# Comparing mutations in a minibinder against pyridoxamine 5'-phosphate oxidase

The target is pyridoxamine 5'-phosphate oxidase from Actinomycetes: MVSKIPPAEREALLAEPIISVLSVTAEPGRAPLTTPIWHQYTPGGEVTVLTSPGARKTKLIEAAGRFALCVQDPKTIRYATAEGPVTGIRAVTEEDRLAMARRYLPEETAIAYVKATPQQSENIVISMRPERWNTADFSDLTDELS

The starting binder is this 70-residue protein: GKKVSVYVYDTNNDDEEAEKKSEKLAKKYRKEGKKSRKFLAFDGDFIDLLLVVISKDGDKIIFLIIIKSN

Predicted starting complex, target first:
């Protein structure tokens, strides 16, 4: 049986440090922009991503006023897509960069990475409120097949 | 303690030559290292490759960071 993921569990899945895919409406005549991206999320809160102010994804997000993030966990055979409006844009801090890097990299590697990439201190933080979800859990099916 | 070396190659302006040099350096340290780990960083617009190598003596950590923007 394929089932939808309940609200608390879908928030927990989105909070996992899994590489997400960002999707945003593109220019007329173009498919939506899709790109892998690091994200941060705490259940009950908002999604954040870091990006440069001049990047194509940033211009498209600003024009659309909303975007989607999809996380897929092949180990548990689940996925969740959350979408919603942009709620904030602010300058990135070193603390933001360290917090993001620590989610995906070992501690010493995250520190070294952030210190070695100072040009990315020019980035911004974009926040989005999840309003709509598309989720699936295939784990019950795999139990039936084993 | 451990000695830390950090090598950074930005491929955005001269990507073919920088890529070749970084690949050569990565092969060298993988052969000389006891352990190596590779990570991809998806830091906004940047897809960066991080190679982390611990020397055979265990007394050095080498970070090779290759920067590429989309």
């Amino acid at each position: 049986m394929v089932s939808k993921i309940p609200p608390a569990e879908r928030e927990a899945l989105l909070a996992e440090p899994i590489i997400s895919v960002l999707s945003v409406t593109a220019e007329p005549g173009r498919a939506p922009l899709t790109t892998p991206i690091w994200h941060q999320y705490t259940p009950g809160g908002e999604v954040t991503v870091l990006t440069s102010p001049g990047a194509r994804k940033t211009k498209l997000i600003e024009a659309a006023g909303r975007f989607a993030l999809c996380v897929q966990d092949p180990k548990t055979i689940r996925y969740a897509t959350a979408e919603g409006p942009v709620t904030g844009i602010r300058a990135v801090t070193e603390e933001d960069r360290l917090a993001m890097a620590r989610r995906y990299l070992p501690e010493e590697t995250a520190i070294a990475y952030v210190k070695a990439t100072p040009q990315q201190s020019e980035n911004i933080v974009i926040s989005m409120r999840p309003e709509r979800w598309n989720t699936a859990d295939f784990s019950d099916l795999t139990d039936e097949l084993s | 303690g451990k000695k830390v070396s950090v090598y950074v190659y930005d491929t955005n302006n001269d990507d073919e030559e920088a890529e070749k040099k970084s690949e050569k350096l990565a092969k060298k340290y993988r052969k000389e290292g006891k352990k190596s780990r590779k990570f991809l960083a998806f830091d906004g617009d940047f897809i960066d490759l991080l190679l982390v190598v611990i020397s055979k003596d265990g007394d050095k950590i080498i970070f090779l960071i290759i920067i590429k923007s989309n």

The site on the target has a hydrophobic patch (Ile19, Pro36, Ile37, Trp38), a polar corner (Thr51, Ser52, Lys57) and a mostly helical stretch from Leu105 to Gln120, with Arg97 nearby. The binder covers it with strands 2, 3 and 4 and a loop.

All structures here, and all verdicts on whether binding rises, falls or holds, are computed rather than measured. Each design adds a mutation to the baseline, meaning the best design so far.

## Design 1: Asp43Glu

Binder Asp43, on strand 2, rests against target Trp38 and Tyr113, forms a salt bridge with Arg97 and hydrogen-bonds to Tyr113. Predicted binding under Asp43Glu is impaired. The variant has no reliable pose, but since the charge is unchanged, the extra length may fit poorly in this version of the interface.

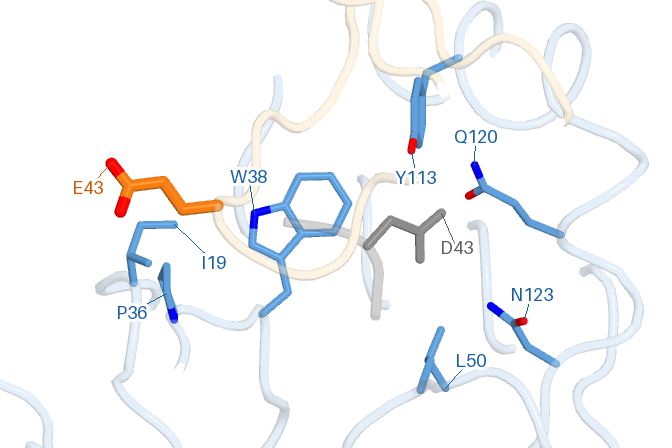
Asp43Glu overlaid on the baseline pose, with the old side chain gray, the new one orange and target residues, including Trp38 and Tyr113, blue. Dashes in these pictures mark polar contacts in a single prediction; the text follows the consensus of the predictions, so the two can differ.

## Design 2: Val52Ala

Binder Val52, on strand 3, only grazes target Thr109. In the Val52Ala variant, modelled recognition of the target is poorer. Its placement is uncertain, and so faint a contact explains little. Alanine may support the sheet less well than beta-branched valine.

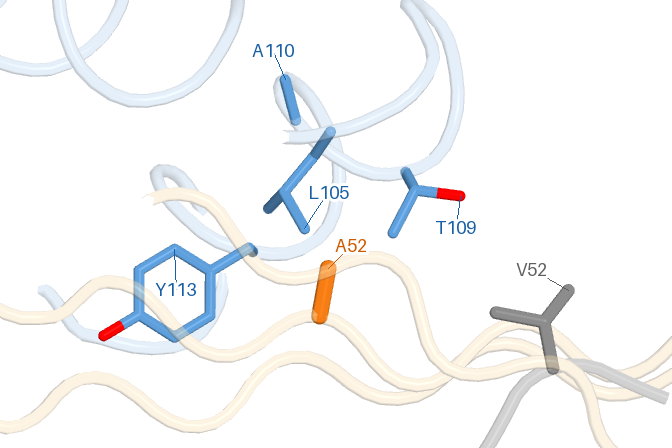
Val52Ala overlaid on the baseline pose, near target Leu105, Thr109 and Tyr113.

## Design 3: Asp43Met

Methionine replaces the binder carboxylate that pairs with target Arg97. The computed interface after Asp43Met is plausibly less stable. No dependable pose emerges, though a neutral side chain cannot keep the salt bridge, which probably contributes.

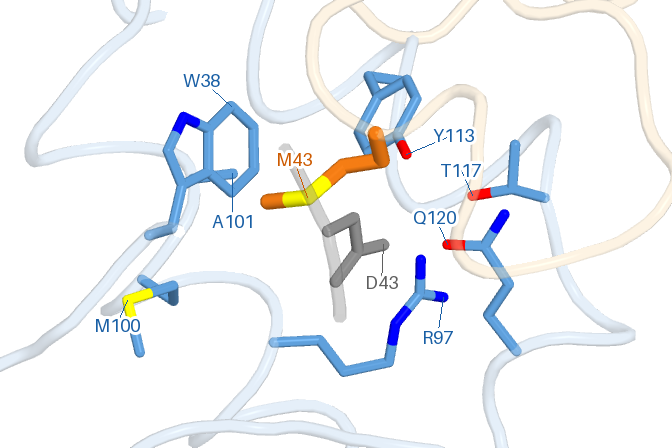
Asp43Met overlaid on the baseline pose, near target Trp38, Arg97 and Tyr113.

## Design 4: Ile66Lys

Binder Ile66, on strand 4, has no consistent contact with the target. What Ile66Lys produces is much tighter predicted binding, and this becomes the baseline.

The lysine itself only brushes target Gln119, but contacts shift elsewhere. Binder Asp43 gains a hydrogen bond to target Gln120, binder Leu50 meets target Leu105, and binder Lys60 forms a salt bridge with target Glu108. Meanwhile, binder Phe39, Asp48 and Phe63 lose their contacts with target Thr109, Gln120 and Glu108, respectively. The benefit looks indirect: a charged residue here may change how strand 4 settles against the target.

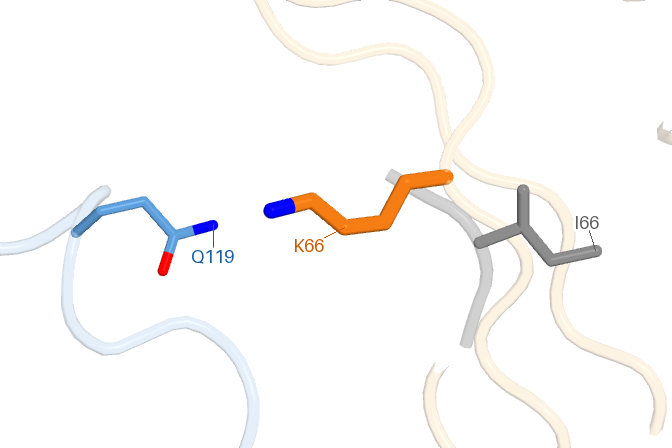
Ile66Lys beside target Gln119.

## Design 5: Asp48Ile

Binder Asp48, on strand 3, lies against target Tyr113 and hydrogen-bonds to it. Relative to the baseline, Asp48Ile weakens the predicted association. Isoleucine still touches the tyrosine but cannot accept its hydrogen bond, and binder Asp43 loses its bond to target Gln120. Nonpolar contact apparently does not make up for these losses.

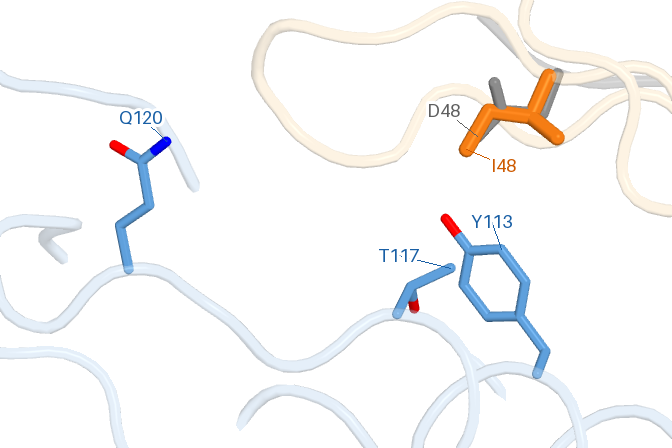
Asp48Ile with target Tyr113, Thr117 and Gln120.

## Design 6: Asp43Glu with Lys66 present

Binder Asp43 now bonds to target Gln120 as well as Arg97 and Tyr113. With Asp43Glu, affinity is expected to stay roughly put, and the baseline keeps aspartate.

Glutamate retains the Arg97 salt bridge and Tyr113 hydrogen bond and reaches the target's Leu50. However, it touches Gln120 without a hydrogen bond, and binder Asp48 loses hold of target Tyr113. Gains and losses may cancel. Compare Design 1: the same mutation can fare differently in a different background.

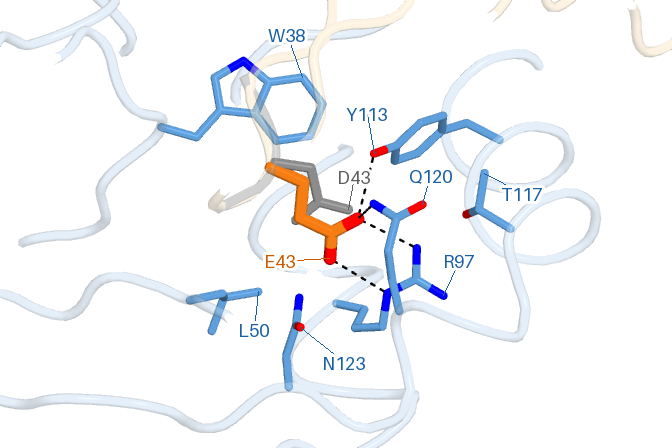
Asp43Glu among target Trp38, Leu50, Arg97, Tyr113 and Gln120.

## Design 7: Lys60Asn

Binder Lys60, on strand 4, pairs with target Glu108. Predicted binding under Lys60Asn is severely impaired. The binder cannot be placed reliably. Asparagine is shorter and neutral, so losing the salt bridge is the likely cause.

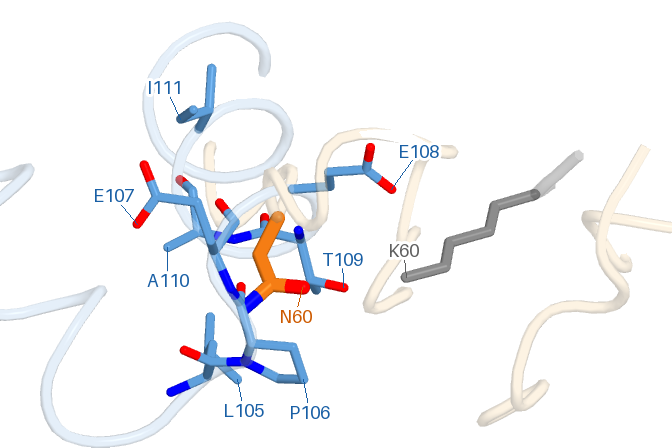
Lys60Asn overlaid on the baseline pose, near target Pro106, Glu107 and Glu108.

## Design 8: Ile62Ser

Binder Ile62, also on strand 4, sits against target Thr109. In the Ile62Ser variant, modelled recognition is far poorer. There is no trustworthy pose to inspect, but small, polar serine probably gives up hydrophobic contact and may also loosen the strand.

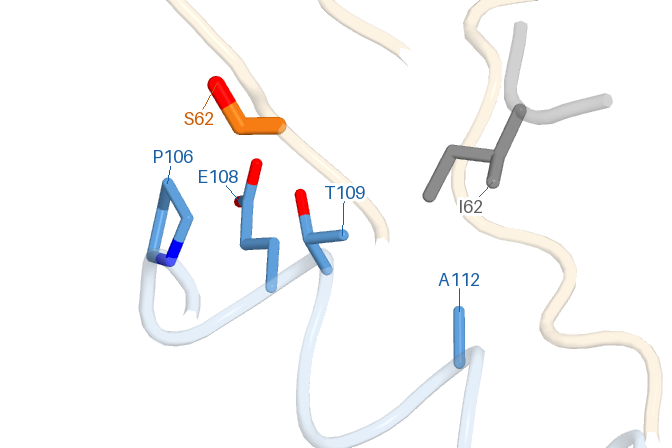
Ile62Ser overlaid on the baseline pose, near target Glu108, Thr109 and Ala112.

## Design 9: Asp43Val

Valine replaces the binder aspartate that links target Arg97, Tyr113 and Gln120. The computed interface after Asp43Val is plausibly much less stable. The binding geometry is unresolved, though valine's side chain can make none of those polar bonds, which would account for the drop.

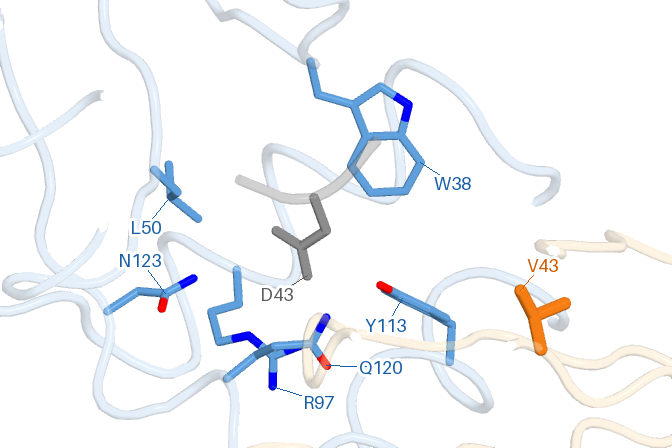
Asp43Val overlaid on the baseline pose, near target Arg97, Tyr113 and Gln120.

## Design 10: Asp45Pro

Binder Asp45, in the loop between strands 2 and 3, hydrogen-bonds to target Thr51 and Ser52, including the serine's backbone, and forms a salt bridge with Lys57. Asp45Pro produces much weaker predicted binding. Proline merely leans on target Thr51, and binder Asp43 loses its bond to target Gln120. Removing the polar network probably does the damage, perhaps compounded by a stiffer loop.

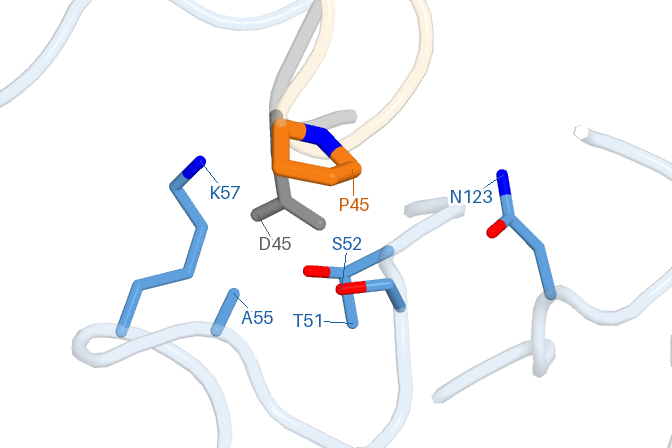
Asp45Pro with target Thr51, Ser52 and Lys57.

## Design 11: Asp45Leu

Leucine now takes the same binder position, facing target Thr51, Ser52 and Lys57. Relative to the baseline, Asp45Leu greatly weakens the modelled association. No convincing pose results. Leucine lacks proline's backbone restrictions, so the missing carboxylate is the simplest explanation for both.

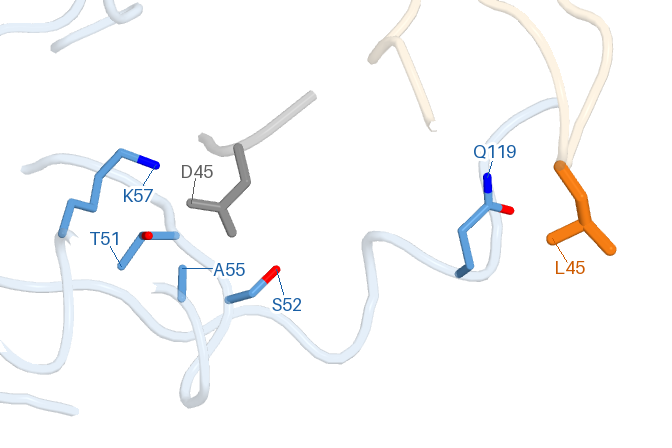
Asp45Leu overlaid on the baseline pose, near target Thr51, Ser52 and Lys57.

## Design 12: Asp43Met with Lys66 present

Binder Asp43, with its bonds to target Arg97, Tyr113 and Gln120, again becomes methionine. With Asp43Met, affinity is expected to decrease sharply. The pose is again uncertain. A long, flexible side chain seems no substitute for the acid in either background.

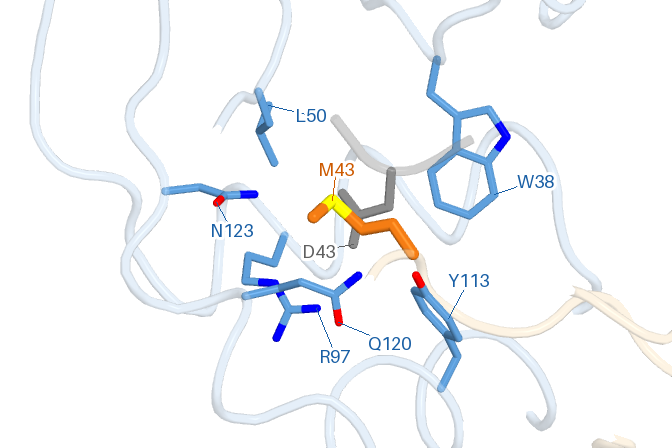
Asp43Met overlaid on the baseline pose, near target Trp38, Arg97 and Gln120.

## Design 13: Asp43Asn

Asparagine keeps the shape of binder Asp43 while removing the charge facing target Arg97. Predicted binding under Asp43Asn is impaired, though less than with valine or methionine on this baseline.

The amide still touches target Trp38 and Tyr113 and bonds to Gln120, but the salt bridge and Tyr113 hydrogen bond disappear. A new bond from the backbone of binder Gly44 to target Lys57 apparently cannot compensate. This is the cleanest sign that the charge itself matters.

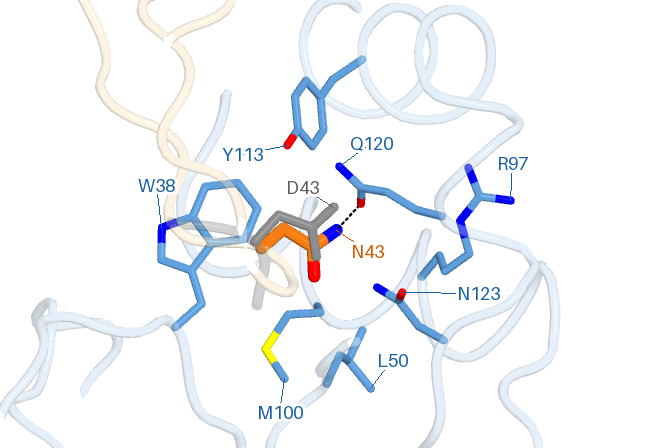
Asp43Asn among target Trp38, Arg97, Tyr113 and Gln120.

## Design 14: Leu40Val

Binder Leu40, on strand 2, makes only glancing contact with target Trp38. In the Leu40Val variant, modelled recognition is essentially intact, and the baseline keeps leucine. Valine touches the tryptophan just as lightly, suggesting that neither side chain adds much to the interface.

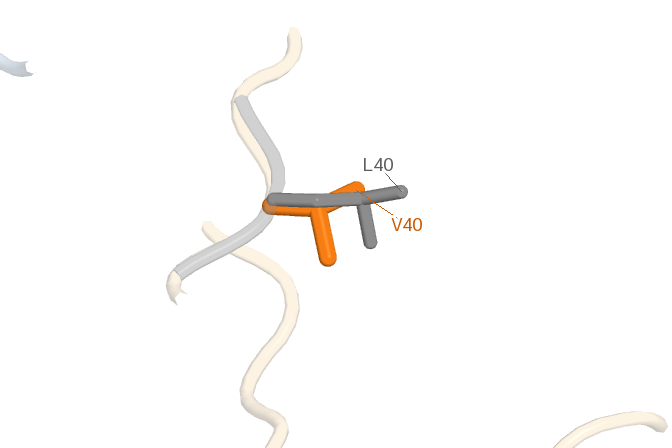
Leu40Val, with no target residue close enough to be drawn.

## Design 15: Leu64Ile

Binder Leu64, on strand 4, rests on target Tyr113. The computed interface after Leu64Ile is plausibly more stable, and the mutation joins Ile66Lys in the baseline.

Isoleucine keeps the tyrosine contact. Binder Lys66 gains a hydrogen bond to target Gln120, while binder Asp43 loses its bond to target Tyr113. Beta-branched residues suit strands, so isoleucine may steady strand 4 and help position the lysine.

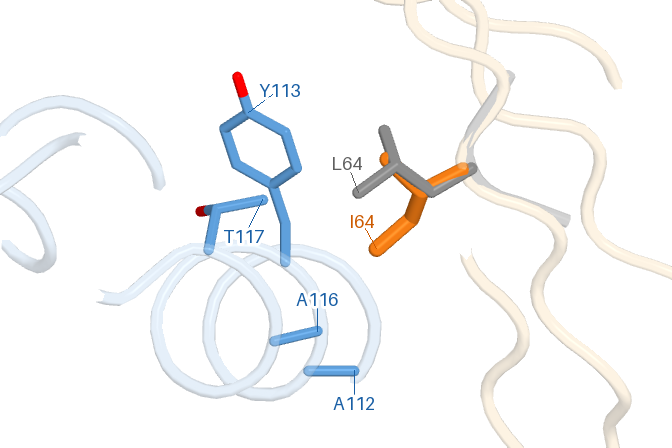
Leu64Ile with target Ala112, Tyr113, Ala116 and Thr117.

## Design 16: Lys66Phe

Binder Lys66 now hydrogen-bonds to target Gln120. What Lys66Phe produces is far weaker predicted binding, so lysine stays. The ring lies against target Thr117 and binder Asn70 gains a hydrogen bond to target Thr35, but target Gln120 loses its bonds to binder positions 43 and 66. Together with the original isoleucine, this suggests that hydrophobic residues suit position 66 poorly.

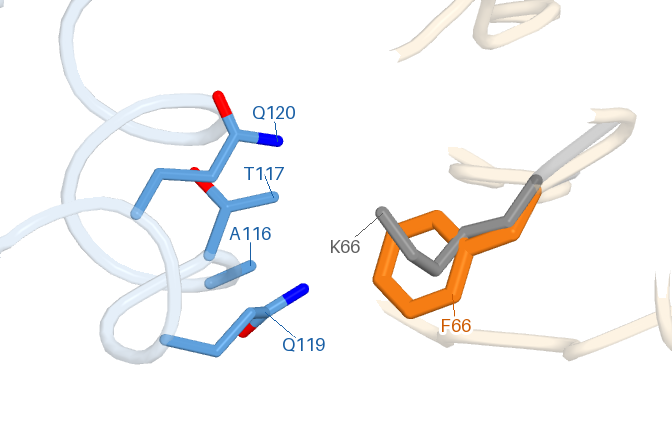
Lys66Phe with target Thr117, Gln119 and Gln120.

## What this target wants from a binder

The best design carries Ile66Lys and Leu64Ile and is predicted to bind far better than the start: GKKVSVYVYDTNNDDEEAEKKSEKLAKKYRKEGKKSRKFLAFDGDFIDLLLVVISKDGDKIIFIIKIKSN

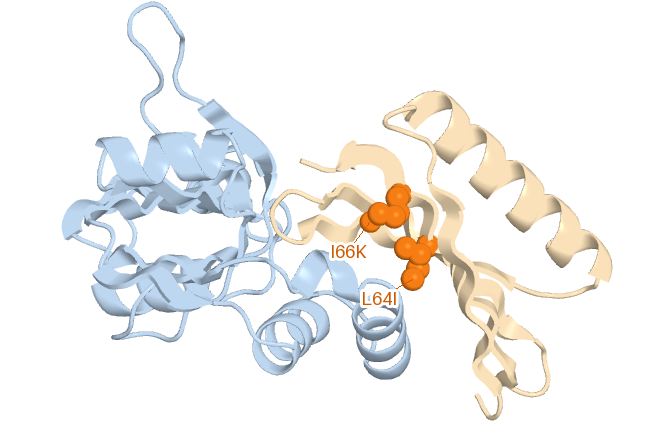
The final complex, with the target pale blue, the binder pale orange and the side chains changed by Leu64Ile and Ile66Lys as orange spheres.

The predictions favor two acidic anchors on the binder. Position 43 needs a carboxylate for target Arg97, with aspartate the safer choice and glutamate tolerated in one background. Asp45 serves target Thr51, Ser52 and Lys57. Around these, the favored binder residues are Asp48 for target Tyr113, Lys60 for target Glu108 and Lys66 for target Gln120.

Among hydrophobic binder positions, the predictions favor beta-branched Val52, Ile62 and Ile64, although only Ile64 keeps a steady target contact in the final model. Position 40 accepts leucine or valine. Binder Phe42 covers the hydrophobic patch and pairs backbone to backbone with target Trp38, while binder Phe39, Ala41, Phe46 and Leu50 add further packing. None of these five is varied, so their preferences are untested.

The changes to avoid, on these predictions, are neutralizing binder positions 43, 45, 48 or 60, shrinking 52 or 62, and putting a hydrophobic side chain at 66.